Designing a minibinder for an Ornithinimicrobium DUF1905 protein

A tryptophan on a loop is the landmark of this site on the target, a DUF1905 domain-containing protein from Ornithinimicrobium. The starting binder, a helical protein of 74 residues, surrounds it with side chains from helices 1 and 4 and also reaches the neighboring strands.

Target sequence: MRGPDTDADFIPDLAFVAEVVEWRGPAPFYFVVAPPEESEWLTGIMRDVTYGWGMIPVMGRVGRTDFTTSLWPRKGTWWVPLKDAVRRAEGIDLGDVIGVELSVQPASGHQRP

Starting binder: SIEEFLEELKENFEEVLEHPSEKLKKLKKKIKEEKGISKKTKKRIKDFLKILGDHVDDYPEYVEQIEELEKLLQ

Predicted complex (target, then binder):
């Protein structure tokens, strides 16, 4: 049974609320932008965890849906992509304000690059 | 060179997202033209493809292009 205090299931490094935005291109992408304080924290740890290319691998949770992705640094902030499957599972649309929890990977508890 | 192209991609990733097919085709050409791609450079390309794949996995045409490039790097 999962309780609110169990660490075994998901231990977020960050939790915040952000608005879903769209980045336009031939294939539009949906993101939330980590707020300034959270973005500063991510910037401070990036070199220890980056996959290469200056991006941060994470496990994320929105509502009851878990996902993985890589965070993008843009203009001093960090963008969190929201895949179609996550948005459909949670009924998320452009402009929604959602809660996001992030746990910096690697997934197996590895903490080195 | 391929290393110069990779640095251009890193510095201009917004353009990659605007023109994924064009950038993937250019990368494919660079891989085919380059003789003796180092292990370090291959890993850098594989990491790029994984990262881009995470962002375009909803779009089968880009996924197919990425998979083609991954096979070329084997």
């Amino acid at each position: 049974m999962r309780g609110p205090d169990t660490d075994a299931d998901f231990i977020p490094d960050l939790a915040f609320v952000a608005e879903v935005v769209e980045w336009r291109g031939p294939a539009p992408f949906y993101f939330v932008v980590a707020p300034p304080e959270e973005s500063e924290w991510l910037t401070g740890i990036m070199r220890d965890v980056t996959y290469g290319w200056g991006m941060i691998p994470v496990m994320g949770r929105v509502g009851r849906t878990d996902f993985t992705t890589s965070l993008w640094p843009r203009k001093g902030t960090w963008w969190v992509p929201l895949k179609d499957a996550v948005r459909r599972a949670e009924g998320i649309d452009l402009g929604d304000v959602i809660g996001v929890e992030l746990s910096v990977q690697p997934a197996s508890g590895h903490q080195r690059p | 060179s391929i290393e110069e192209f990779l640095e251009e991609l890193k510095e201009n990733f917004e353009e990659v997202l605007e023109h994924p097919s064009e950038k993937l085709k250019k990368l494919k050409k660079k891989i085919k033209e380059e003789k003796g791609i180092s292990k370090k450079t291959k890993k850098r390309i594989k990491d790029f493809l994984k990262i881009l794949g995470d962002h375009v996995d909803d779009y089968p045409e880009y996924v197919e292009q990425i998979e083609e490039l991954e096979k070329l790097l084997q």

All structures and binding effects here are computed predictions, not measurements. Each design modifies the best one so far, called the working design. Residues belong to the binder unless marked as the target's.

1. E14A+D54E changes a helix 2 glutamate paired with target R74 and a helix 4 aspartate grazing target T69, S70 and K83. The change leaves predicted affinity about the same, so the starting binder stays. A14 rests against target W23, W72 and R74, while E54 hydrogen-bonds to target S70 and K83, perhaps offsetting the lost salt bridge.

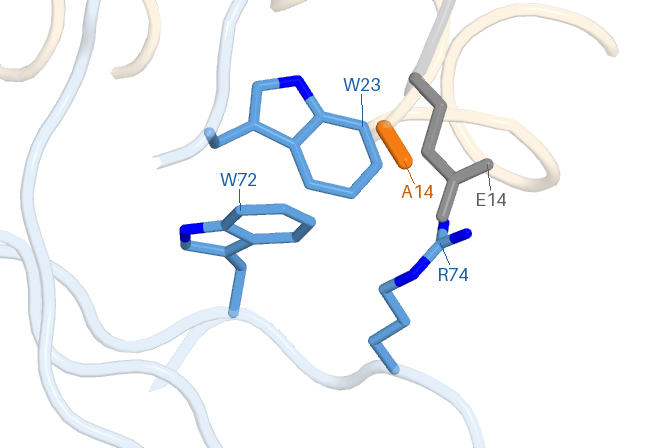
E14A beside target W23, W72 and R74, with the old side chain gray, the new one orange and the target blue. The close-ups each come from a single predicted structure, whose polar contacts are dashed; a bond that most other predictions lack is treated as absent in the text.

2. K50Q replaces a helix 4 lysine lying against target Y51. Here's the takeaway: predicted binding improves greatly, and this becomes the working design. Q50 keeps the same partner, so its own contacts explain little. New packing by D54, D58 and Y59 on target S70, K83 and F29, respectively, may contribute.

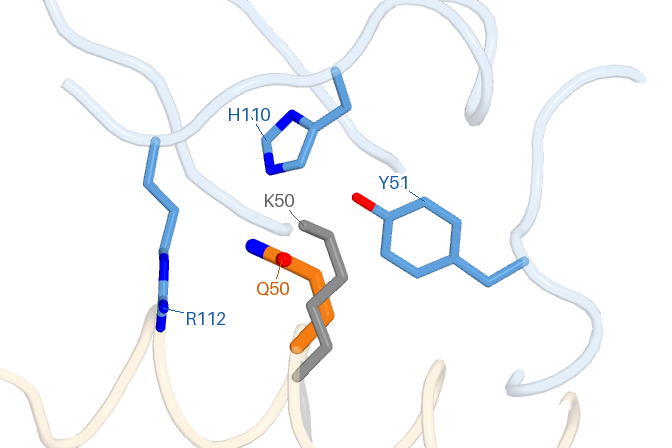
K50Q with target Y51, H110 and R112.

3. Q50K+Y62W restores lysine beside target Y51 and replaces a helix 5 tyrosine that just brushes target P26. The pair is predicted to outperform the working design and is carried forward. W62 covers target P26 and F29, while K50 makes only glancing contact. Y62W is now the sole difference from the start, suggesting that the larger ring's reach is useful.

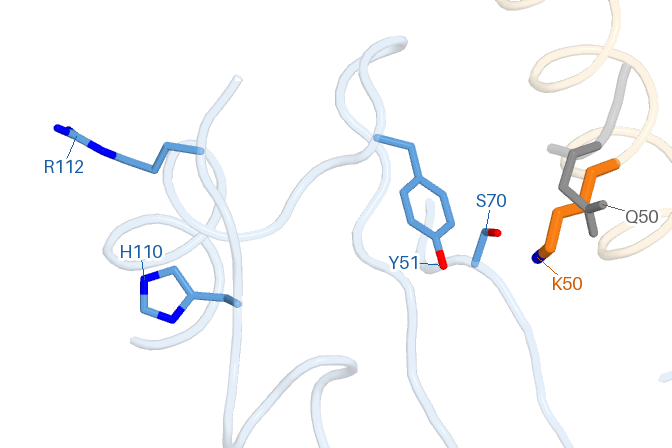
Q50K near target Y51 and S70.

4. H55F+L69I changes a helix 4 histidine nestled among target F31, S70, W72 and P81, plus a helix 5 leucine off the interface. This variant is expected to gain considerable affinity, and both replacements are kept. F55 retains those neighbors but gives up a hydrogen bond to the target S70 backbone. The largely nonpolar pocket probably prefers phenylalanine, though L69I could contribute indirectly.

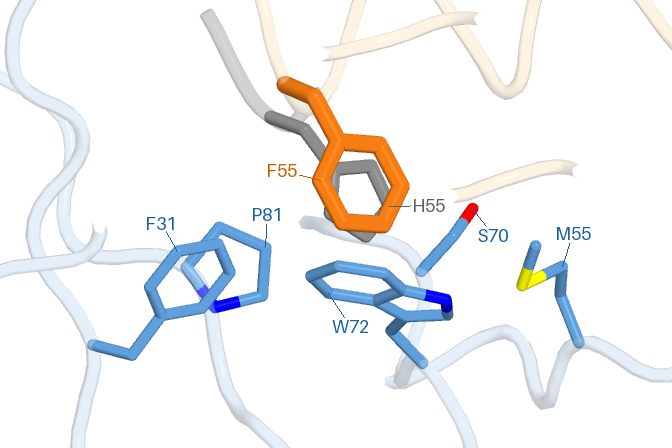
H55F among target F31, M55, S70, W72 and P81.

5. L17F+F55V alters that pocket residue and a helix 2 leucine touching target W23 and W72. In the modelled complex, it binds far less favorably than the working design. F17 adds target F29, as does V55, but the valine loses target S70 and W72. It may underfill the pocket.

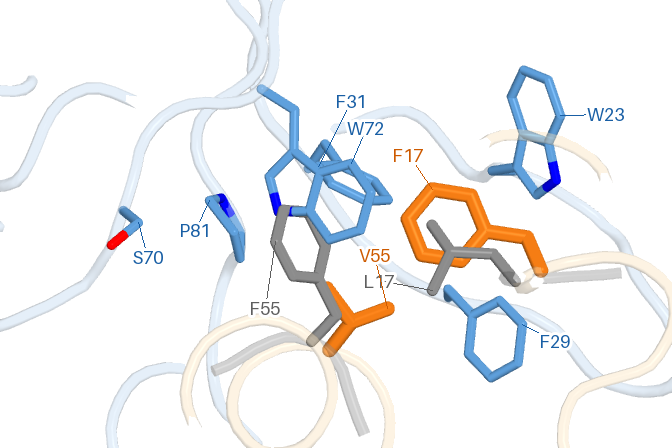
L17F+F55V with target W23, F29, F31, S70, W72 and P81.

6. R44Y+D54F replaces a helix 4 arginine against target W53 and the aspartate that now touches target T69 and hydrogen-bonds to target S70. The change decreases predicted affinity. Y44 preserves the arginine's contacts, while F54 lies along target T68, T69 and S70 without hydrogen bonds, a possible source of the cost.

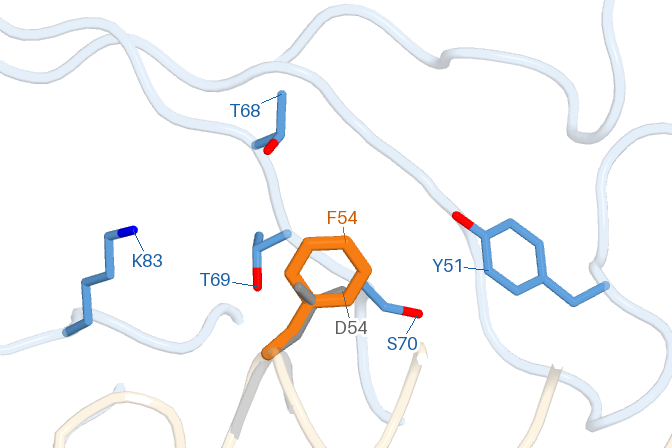
D54F beside target T68, T69 and S70.

7. W62I replaces the ring covering target P26, A27 and F29. The upshot is that computed binding deteriorates. I62 makes no lasting target contact, so this patch seems to require reach as well as hydrophobicity.

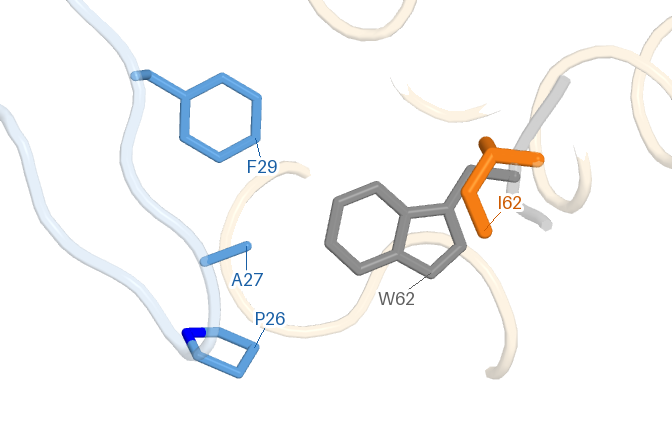
W62I with target P26, A27 and F29.

8. L9A+E18N shortens a helix 1 leucine on target W53 and a helix 2 glutamate on target W23. Against the working design, it is predicted to underperform. Both new residues keep their partners, but R44 lets go of target W53. The cluster around that tryptophan may loosen.

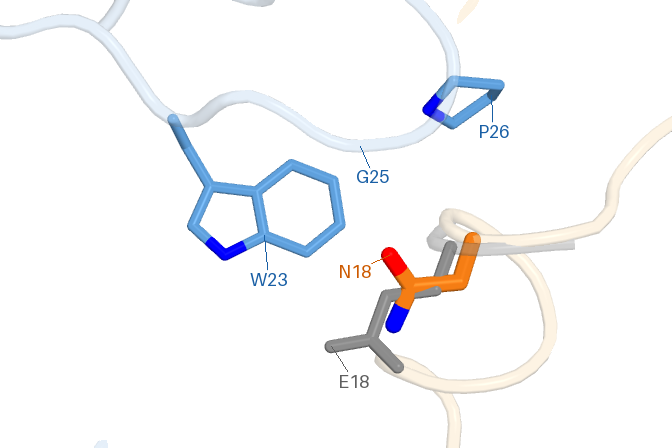
E18N near target W23, G25 and P26.

9. K50F+F55Y changes the lysine skimming target Y51 and adds a hydroxyl to the pocket ring between target F31 and W72. The variant is expected to lose affinity. F50 remains peripheral, while Y55 hydrogen-bonds to the backbone of target S70 and W72. Those bonds may not repay the cost of burying a hydroxyl, though either replacement could be responsible.

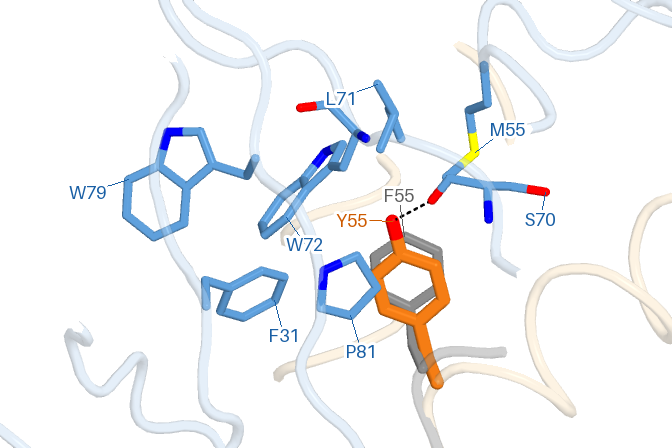
F55Y among target F31, M55, S70, W72 and P81.

10. R44Y+D54N revisits the arginine on target W53 and the aspartate bonded to target S70. The modelled complex is less favorable than the working design's. Y44 again keeps its contacts, and N54 holds the serine's side chain but loses its backbone. A carboxylate may suit this spot better, but R44Y, shared with design 6, clouds the inference.

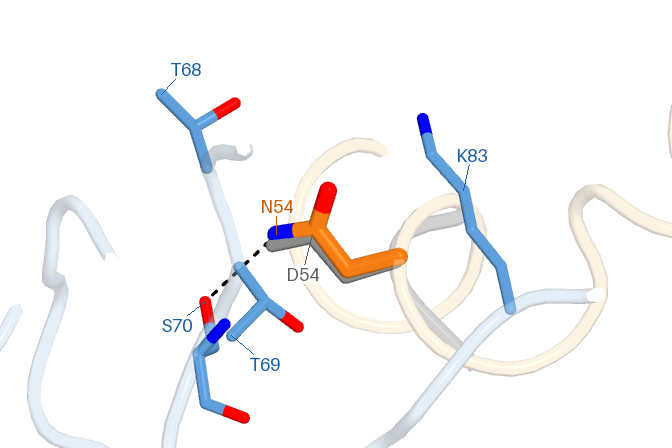
D54N with target T68, T69, S70 and K83.

11. D47K+Y59Q reverses a helix 4 charge beside target Y51 and replaces a loop tyrosine that contacts target A27 and F29 and hydrogen-bonds to the target P28 backbone. The change sharply decreases predicted affinity. K47 still meets its partner, but Q59 disengages, and D58 loses its salt bridge to target R87. Removing the ring plausibly unseats the binder's loop.

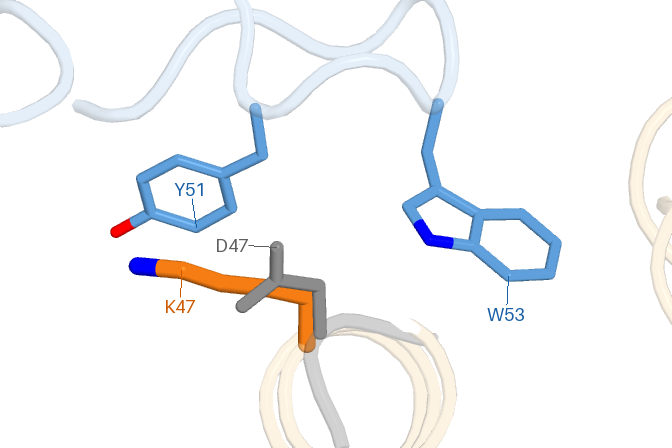
D47K beside target Y51 and W53.

12. F13D+E18D changes two helix 2 residues, the first against target M55 and W72, the second against target W23. The bottom line is that predicted binding deteriorates badly. D13 pairs with target R74 and each aspartate hydrogen-bonds to its neighboring tryptophan, yet position 13 loses target M55. Polar bonds seem a poor substitute for aromatic packing here.

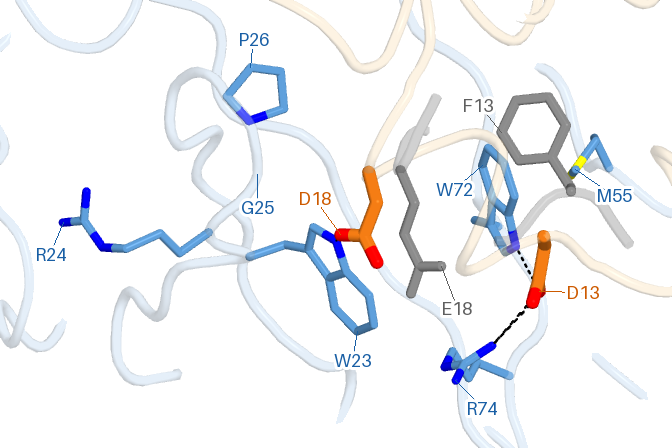
F13D+E18D with target W23, M55, W72 and R74.

13. P20E+V56I replaces a helix 3 proline on target P26 and a helix 4 valine on target F29. Its predicted standing is below the working design. I56 keeps its partner, E20 finds none, and D58 loses contacts with target K83 and D84. Proline's packing or rigidity may help seat the binder.

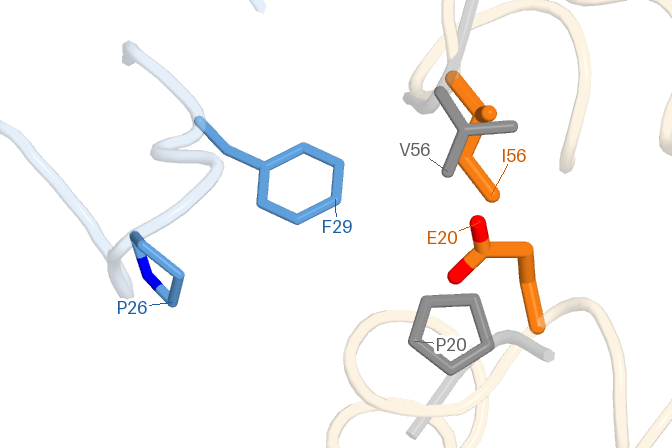
P20E+V56I near target P26 and F29.

14. K10F replaces a helix 1 lysine that lies on target W53 and hydrogen-bonds to the target G52 backbone. This variant is predicted to lose affinity. F10 still touches the tryptophan, but the hydrogen bond disappears, and L9, R44 and F48 lose contacts with target W53. The bulky ring probably disturbs that cluster.

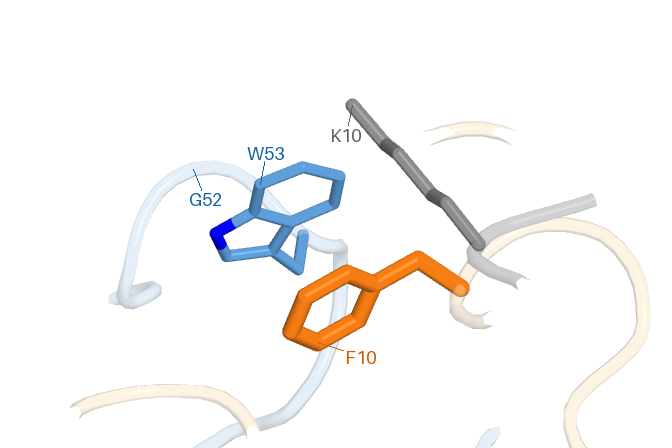
K10F with target G52 and W53.

15. D47E+D58Y lengthens the acid beside target Y51 and replaces the loop aspartate engaging target K83, D84 and R87. As modelled, it binds much less favorably than the working design. E47 keeps its contact, but Y58 has no stable partner, and Y59 loses target P28 and F29. The aspartate likely anchors this loop.

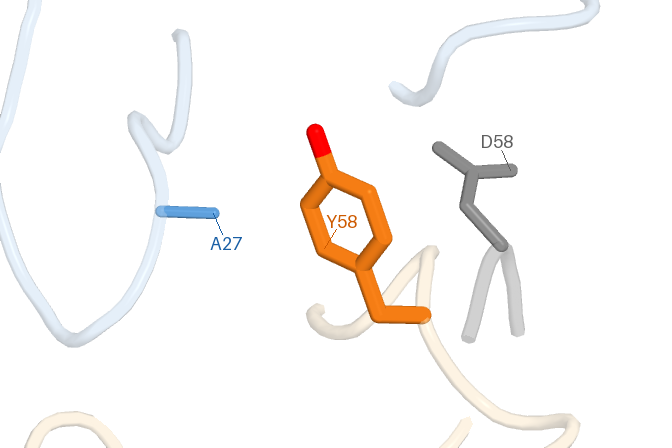
D58Y near target A27, with the old binder laid onto the new pose.

16. F13Q+I51V changes the ring on target M55 and W72 and a helix 4 isoleucine touching target Y51, W53, M55 and S70. Together they greatly decrease computed affinity. Q13 bonds to the target W53 backbone but leaves target W72, while V51 trades target W53 for W72. Reduced hydrophobic bulk is a likely cause.

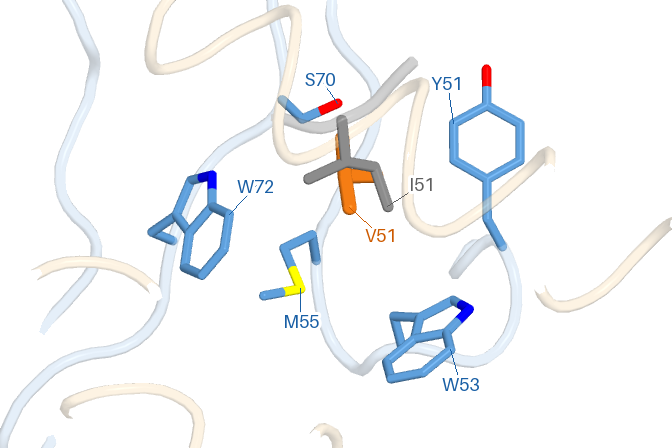
I51V among target Y51, W53, M55, S70 and W72.

17. I51M+D58G replaces that same isoleucine and the aspartate salt-bridged to target R87. Here the takeaway is a steep drop in predicted binding. M51 retains only target W53 and M55, G58 scarcely reaches target D84, and the binder shifts position. Lost packing and a more flexible, unanchored loop could both matter.

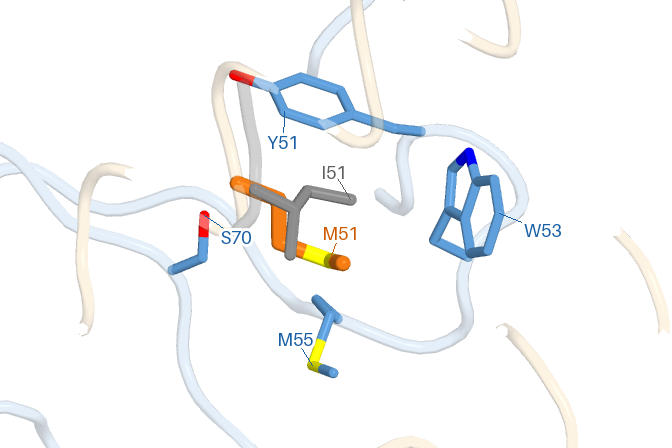
I51M with target Y51, W53, M55 and S70.

18. D54A trims the aspartate that touches target T69 and bonds to both the side chain and backbone of target S70. It is predicted to underperform the working design by a wide margin. A54 merely grazes target T69, F55 loses target S70, and D58 loses its salt bridge. This single replacement suggests that the aspartate's hydrogen bonds also position its neighbors.

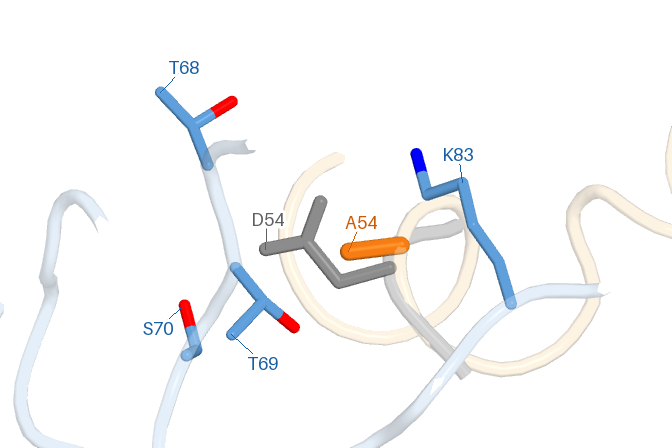
D54A beside target T68, T69, S70 and K83.

The best overall is design 4, which carries H55F+Y62W+L69I and is predicted to bind far better than the start, with a confidently modelled interface.

Final binder: SIEEFLEELKENFEEVLEHPSEKLKKLKKKIKEEKGISKKTKKRIKDFLKILGDFVDDYPEWVEQIEEIEKLLQ

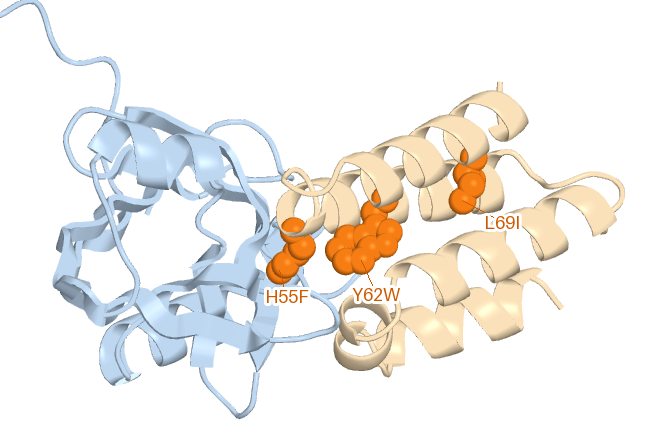
The final complex, with the target pale blue, the binder pale orange and side chains that differ from the start as orange spheres.

For this target, the predictions favor phenylalanine at 55 in the pocket formed by target F31, S70, W72 and P81, with tryptophan at 62 and tyrosine at 59 over target P26 to F29. They also favor hydrophobic bulk at 13 and 51, and L9 and K10 around target W53. The preferred polar anchors are aspartates at 54, for target S70, and at 58, for target D84 and R87.

The models argue against shrinking the hydrophobic residues or making them polar, stripping either aspartate, or putting phenylalanine at 10. The evidence is cleanest at 10, 54 and 62, where single replacements isolate the effect; the other preferences rest on paired changes.